The target is chloramphenicol acetyltransferase, with the sequence: MVVFVHIASFTSITGGGEFLMEDFTGLSSGVRVFTGNEDYSGTYLTNPTVPSPYRIPTRSFVQIKKHAIVGANVVILPGVEIGEGAVIGANSLVTKNCKPWTVYFGSPAKAIKRRPSENILALENTLKAKVYDSMGNYIAKEKWS

The starting design is a 63-residue minibinder: SVARFVRRMIRSGRIGLLTAAVRRADVDRIRRAARRNGYRVEEVPPSDPLEPGHVEIEITPAN

A model of the two together, with the target as the first chain:
């Protein structure tokens, strides 16, 4: 199954950890994804000028699940899963996992309302039926009607 | 980096349509990875204003 992904201008993905974008996801302009942290516990020195073993940063992950929308200038901290169909409003700071089909906003981001899924999932099925021919082969974009 | 993530997506073999704003300096490496993995890369009109030295590319299966 092929996927549809967009990464807009002024975006960054840093921290040395794992990053996943699933189908029908995008990073809007200015999004900052952090997949790792300096040590906040006070046990180690910090920043990239400091060598091991005096600096031991944590490597983590960020996952953007299917149909999630990440608004402009959103900051995503390490260890976060943005759930299927979640919407993160522009300029939000995401510090914790976001529930599926839920709209989040703020710094830190909080759930503010639900997002209906039925129409989106139906449109996905309609589009996916046009992306493959009857043999299951991918059809070039210019031929989707 | 964005370019490293793009190359990882190319190697996964799962791209149907990927668009990304990347540094022009990264385009050649992306094109080589794409060719090795059955993808074509086209420079497209940007969807929004770009950083200096950046281009928007579109990646689709070659076949």
């Amino acid at each position: 199954m092929v996927v549809f992904v967009h990464i807009a201008s002024f975006t960054s993905i840093t921290g040395g950890g794992e990053f996943l974008m699933e189908d029908f996801t995008g990073l809007s302009s200015g999004v900052r994804v952090f997949t790792g942290n300096e040590d906040y516990s006070g046990t180690y020195l910090t920043n990239p000028t400091v060598p091991s073993p005096y600096r031991i940063p944590t490597r983590s992950f960020v996952q953007i699940k299917k149909h999630a929308i990440v608004g402009a200038n959103v900051v995503i901290l390490p260890g976060v899963e943005i759930g299927e169909g979640a919407v993160i409003g522009a300029n939000s700071l995401v510090t914790k996992n976001c529930k599926p089909w839920t709209v989040y906003f703020g710094s830190p981001a909080k759930a503010i309302k639900r997002r209906p899924s039925e129409n989106i999932l139906a449109l996905e099925n309609t589009l996916k039926a046009k992306v493959y021919d009857s043999m299951g082969n991918y059809i070039a974009k210019e031929k989707w009607s | 980096s964005v370019a490293r993530f793009v190359r990882r997506m190319i190697r996964s073999g799962r791209i149907g349509l990927l668009t990304a704003a990347v540094r022009r300096a990264d385009v050649d490496r992306i094109r080589r990875a794409a060719r090795r993995n059955g993808y074509r890369v086209e420079e497209v009109p940007p969807s929004d204003p770009l950083e200096p030295g950046h281009v928007e590319i579109e990646i689709t299966p070659a076949n």

The site lies mainly along the target's N-terminal segment. The binder's first strand and the loop before it pair, backbone to backbone, with target V3, V5 and I7. Alongside, the binder's first helix sets F5 against a hydrophobic patch formed by target I7, I13, F19 and M21. Every structure and binding outcome described here is a computational prediction, not a measurement. Each variant is made from the running best and compared with it, and replacements always name binder positions.

The first variant is A20V, in the binder's first strand, where alanine only grazes target I7. It ranks far lower than the starting design. Valine does rest against I7, but the backbone hydrogen bonds of binder R14 and G16 slip from target V3 to V2, and the bond to target Y138 disappears. The extra bulk may disturb the pairing further along the strand.

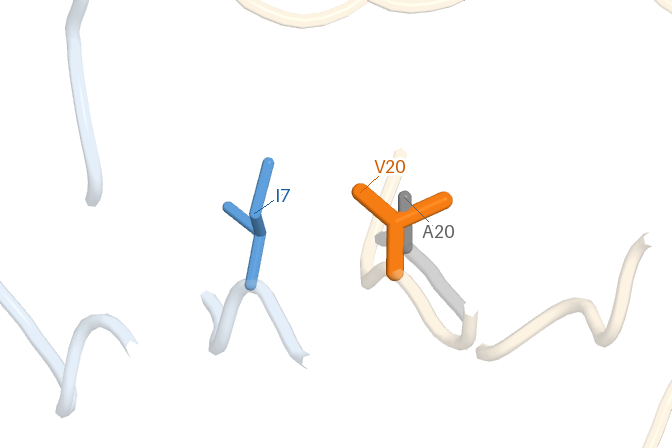
A20V beside target I7, with the old side chain in gray, the new one in orange and the target in blue. Throughout, dashed lines are the polar contacts of just the one model drawn; only those that persist from model to model count as bonds in the text.

R14A+T19H changes a loop residue whose backbone bonds to target V3 and a strand residue that pairs with target V5 and I7 while hydrogen bonding to H6. The combination is predicted to diminish binding. Histidine keeps the backbone pairing but lies against target H6 without the hydrogen bond, and binder residues 14, 16 and 17 now bond to target V2 instead of V3. Either change could account for the loss.

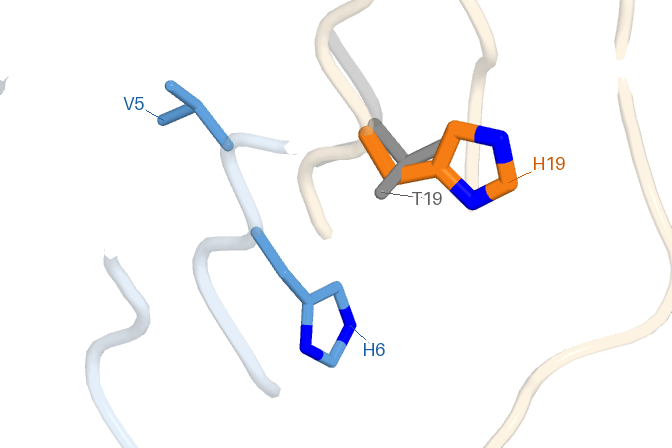
T19H with target V5 and H6.

L17M alters a first-strand residue that pairs with target V3 and V5 and leans its side chain on F4. It is predicted to be tolerated, with no clear gain, so leucine stays. Methionine preserves these contacts and also reaches target K141, suggesting that another flexible hydrophobic side chain serves about equally well.

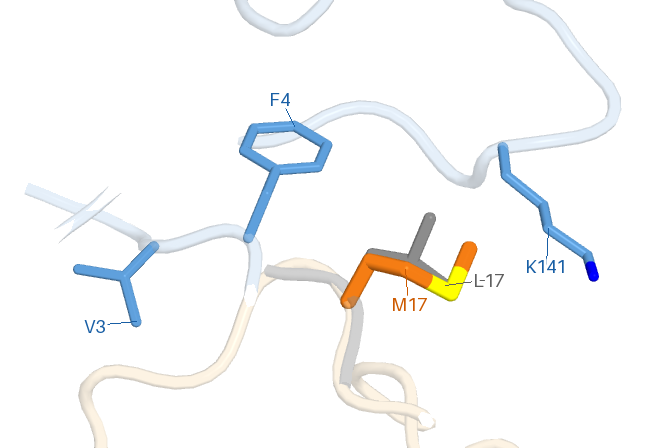
L17M with target V3, F4 and K141.

In R14I+E58D, the original loop arginine bonds through its backbone to target V3, and the third-strand glutamate forms a salt bridge with target K141. This variant ranks far lower. Aspartate retains the bridge, but the binder loop shifts to target V2, binder L17 trades its bond with target V3 for one with F4, and binder T19 loses its hydrogen bond to target H6. A β-branched isoleucine may suit the loop poorly, although its effect is not isolated.

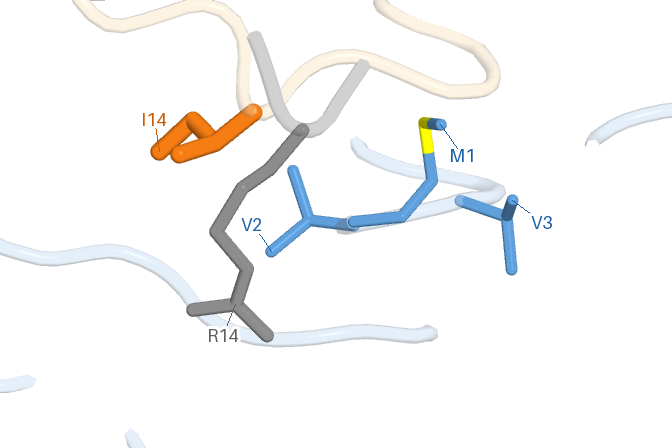
R14I with target M1, V2 and V3.

L17R puts a charged residue in place of the leucine lying on target F4. The ranking is essentially unchanged, and the replacement is not kept. Arginine holds the backbone pairing and the F4 contact, despite a like charge nearby on target K141. Its long aliphatic stem probably stands in for leucine.

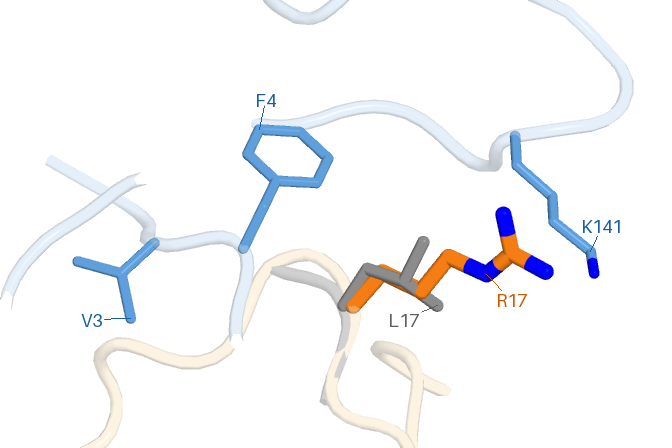
L17R with target V3, F4 and K141.

G16F+E51W changes two loops. The glycine's backbone bonds to target V3 and Y138, while the glutamate rests on target F10 and hydrogen bonds to its backbone. The pair is predicted to be severely damaging. Phenylalanine touches target M1, V3, V131, Y138 and W144, but the binder's backbone bonds to V3 are lost. Tryptophan meets F10 without the hydrogen bond. Added hydrophobic contact apparently fails to make up for the disturbed bonding.

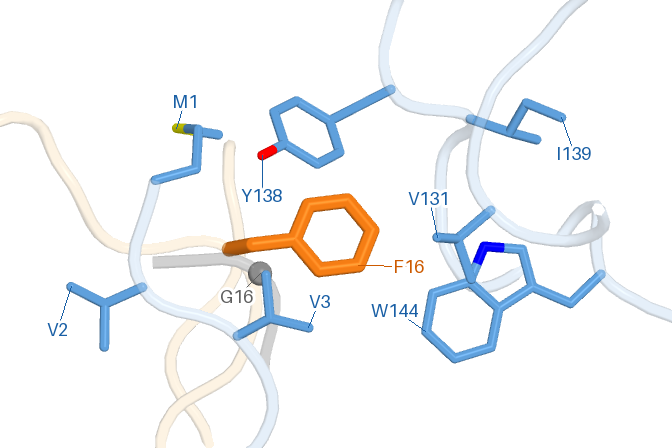
G16F among target M1, V2, V3, V131, Y138, I139 and W144.

T19W+E51F places aromatic rings where the binder hydrogen bonds to target H6 and the backbone of target F10. It ranks lower than the running best. Each ring contacts the same partner as before, but both hydrogen bonds are gone, and the binder loop again slides from target V3 to V2. The polar originals may help hold the binder in position.

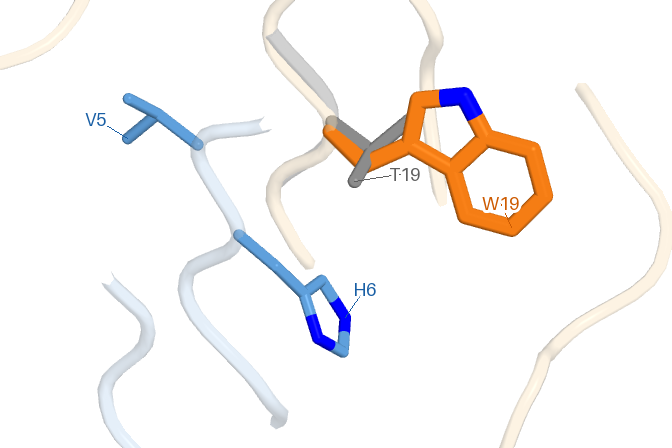
T19W with target V5 and H6.

D48A+E58K replaces two acidic residues, a loop aspartate that hydrogen bonds to target S9 and the glutamate paired with target K141. Predicted binding diminishes. Alanine merely brushes target S29, and lysine finds no lasting partner. Losing the polar contacts is a plausible cause, though this variant cannot divide the cost between them.

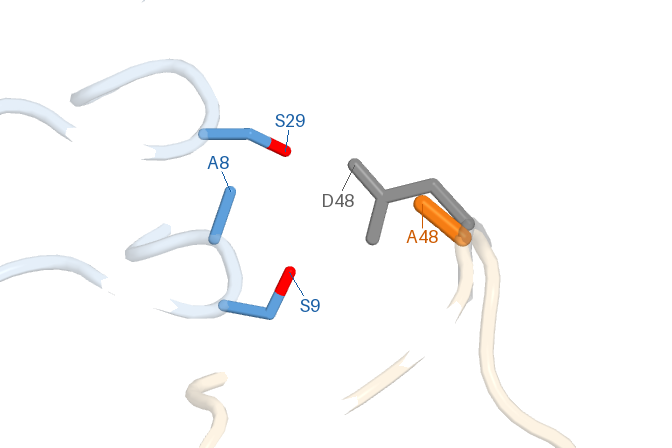
D48A with target A8, S9 and S29.

V2L+R8Q lies in the binder's first helix, where the valine touches target I7 and T11 and the arginine forms a salt bridge with target E18. The variant ranks lower. Leucine keeps only the I7 contact, and glutamine makes no stable contact. The missing charge pair, a poorer fit at position 2, or both may be responsible.

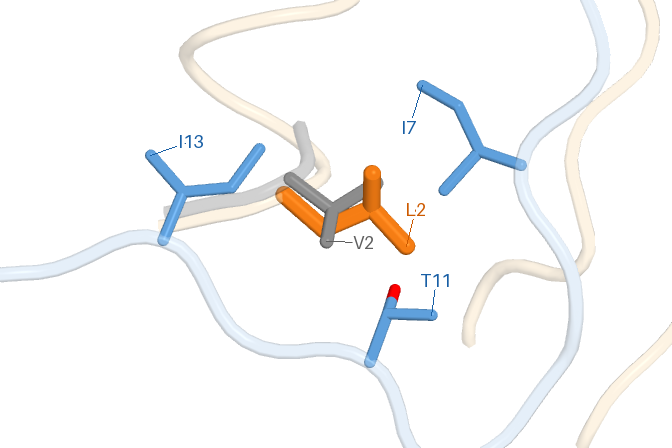
Binder V2L with target I7, T11 and I13.

N63F changes the binder's C-terminal residue, which has no persistent contact with the target. It is predicted to boost binding and becomes the running best. Phenylalanine settles against target Y138, I139 and A140, near where binder P61 already meets Y138. A chain end can probably cover this nonpolar surface without straining the paired strand.

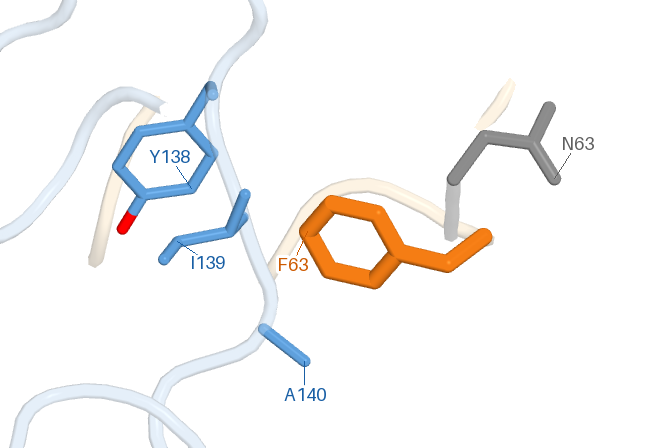
N63F with target Y138, I139 and A140.

With F63 carried forward, G16V+D48E replaces the glycine bonded to target V3 and Y138 and the aspartate, which in this design hydrogen bonds to target S29. Together they are predicted to be damaging. Valine keeps the V3 bond and touches target V2, F4, V131 and W144, but loses the Y138 bond, while binder F63 leaves target I139. Glutamate bonds to the backbone of target S9, and binder P49 loses its own bond to that serine. Both larger side chains may displace useful contacts.

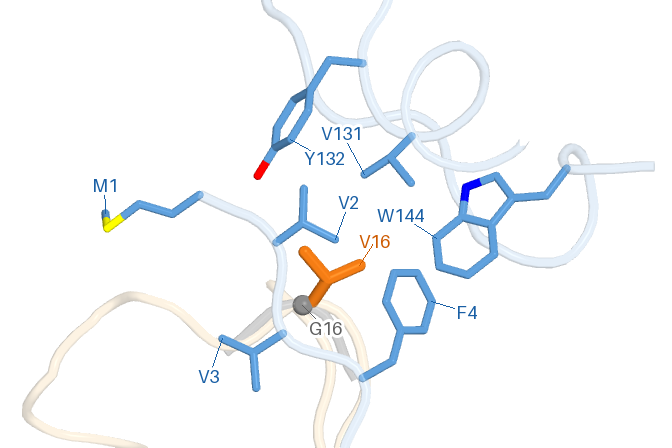
G16V among target M1, V2, V3, F4, V131, Y132 and W144.

R14Y changes only the loop arginine whose backbone pairs with target V3. It ranks lower. The pairing survives, tyrosine touches target M1, and binder R40 gains a salt bridge with target E142, so the contacts do not explain the decline.

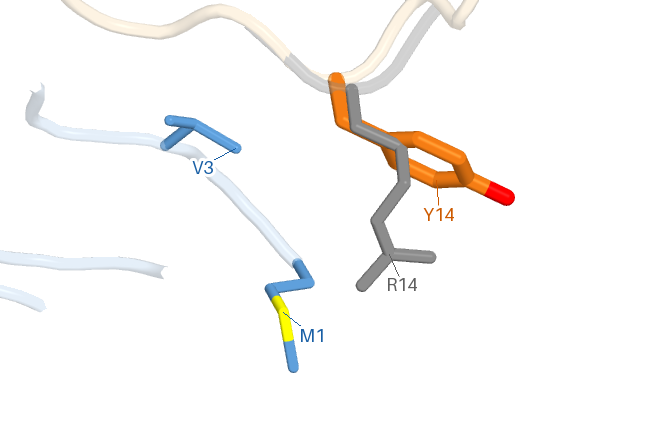
R14Y with target M1 and V3.

G16T introduces a small polar side chain at the glycine that bonds to target V3 and Y138. It is predicted to diminish binding. Threonine keeps the V3 bond, contacts target V2, F4 and W144, and hydrogen bonds to target Y132. As with valine, however, the Y138 bond goes and binder F63 loses target I139. Every replacement tried here gives up the Y138 bond, which suggests that it depends on glycine's small size or backbone freedom.

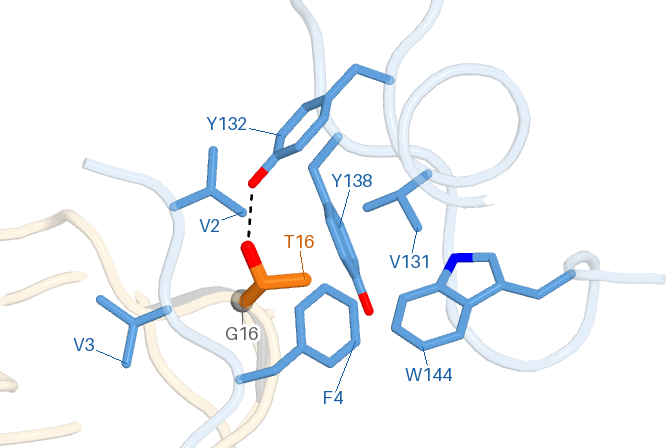
G16T among target V2, V3, F4, V131, Y132, Y138 and W144.

M9L affects a first-helix methionine in light contact with target V3, V5 and M21. The result ranks lower, even though leucine sits more firmly on target V5. The contacts offer no clear reason, but an unbranched chain may adapt better to this space.

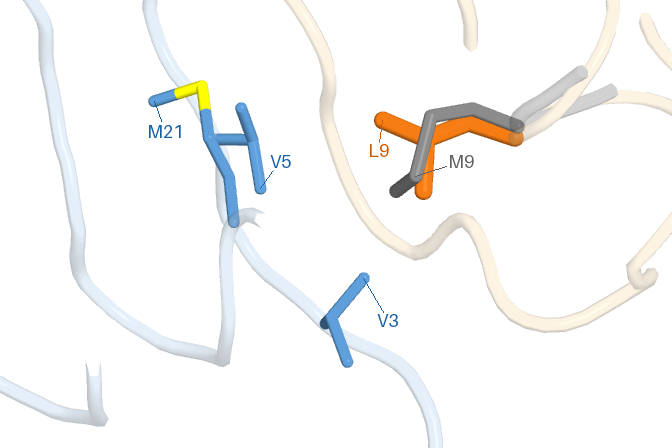
M9L with target V3, V5 and M21.

R40K+L50M changes a second-strand arginine with no regular target partner and a loop leucine that skims target S9 and F10. The pair is predicted to be tolerated, ranking about level with the running best, and is not carried forward. Lysine remains unengaged, and the contact methionine makes with S9 seems to add little.

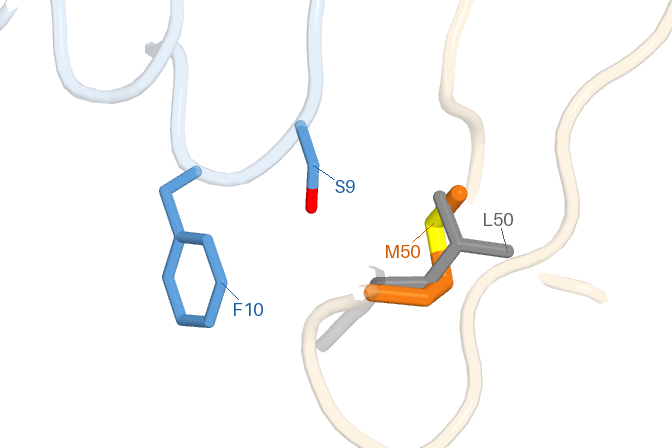
L50M with target S9 and F10.

D48N exchanges the aspartate bonded to target S29 for a neutral residue of similar shape. This is predicted to be damaging. Asparagine lies only loosely against target S9 and S29, without the hydrogen bond. The alanine and glutamate variants also ranked lower, albeit with companion replacements, so both the charge and the length of aspartate probably matter.

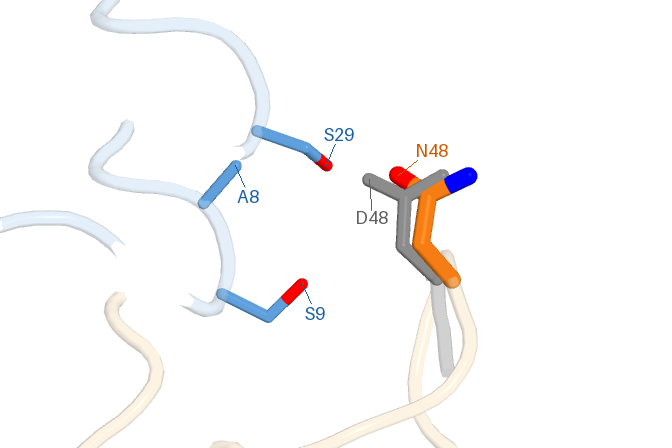
D48N with target A8, S9 and S29.

L17I+E58R replaces the strand leucine on target F4 and the glutamate that bridges to target K141. The combination is predicted to be advantageous and becomes the running best. Isoleucine maintains the pairing with target V3 and V5 and the F4 contact, while arginine has no stable target partner. The contacts leave the gain unexplained. Isoleucine's preference for β-strands might contribute, but neither replacement is tested alone.

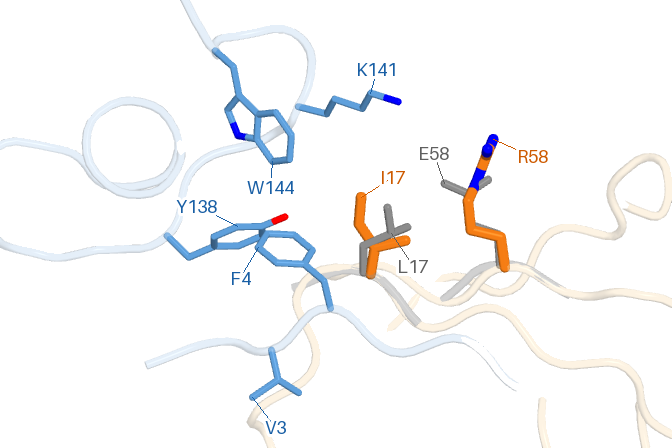
L17I+E58R with target V3, F4, Y138, K141 and W144.

On this background, S1K+E51P changes the serine whose backbone bonds to target I13 and the glutamate that both touches and hydrogen bonds to target F10. The variant ranks lower. Lysine scarcely reaches I13, and proline keeps the F10 contact without the hydrogen bond. Either lost bond could matter, as could proline's constraint on the loop.

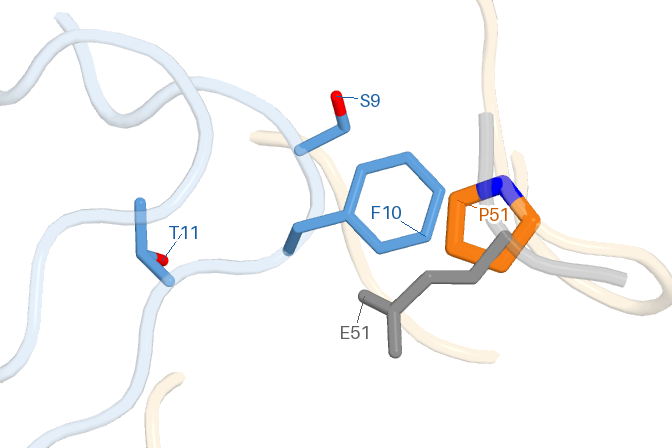
E51P with target S9, F10 and T11.

The best design overall is L17I+E58R+N63F, which ranks far higher than the start and has a confidently predicted interface. Its sequence is: SVARFVRRMIRSGRIGILTAAVRRADVDRIRRAARRNGYRVEEVPPSDPLEPGHVEIRITPAF

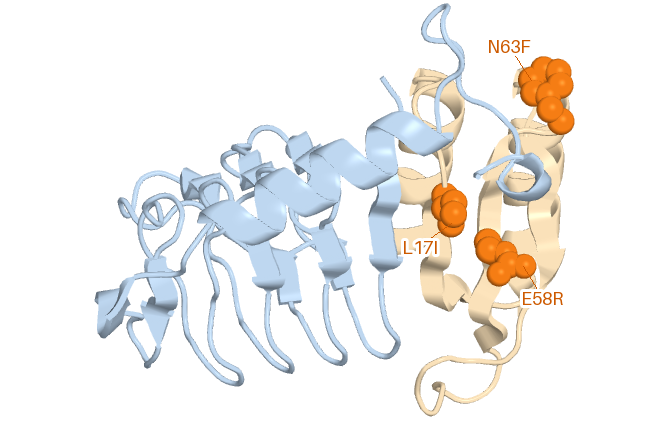
The final complex, with the target in pale blue, the binder in pale orange and the side chains that differ from the start as orange spheres.

Against this target, the predictions favor a binder whose residues 14, 16, 17, 19 and 21 hold their backbone pairing with target V3, V5 and I7. Hydrophobic side chains support that pairing: binder V2 on target I7, binder L18 on target V5, and binder F5 on the patch around target F19 and M21. Binder position 17 accepts several side chains with enough nonpolar surface to cover target F4. Its neighbors appear more selective, with the predictions favoring arginine at 14, glycine at 16, threonine at 19 and alanine at 20, although the evidence at 19 comes only from paired replacements.

Around this core, the favored designs keep polar links from binder S1, R8, D48 and E51 to target I13, E18, S29 and F10, respectively, whereas the salt bridge to target K141 is dispensable. Binder P61 covers target Y138, and phenylalanine at binder position 63 is predicted to help, though its contacts are not among the steady ones in the final model. The changes to avoid are added bulk at positions 16 and 20, anything that shifts the loop pairing from target V3 to V2, and the exchange of an established hydrogen bond for extra hydrophobic contact.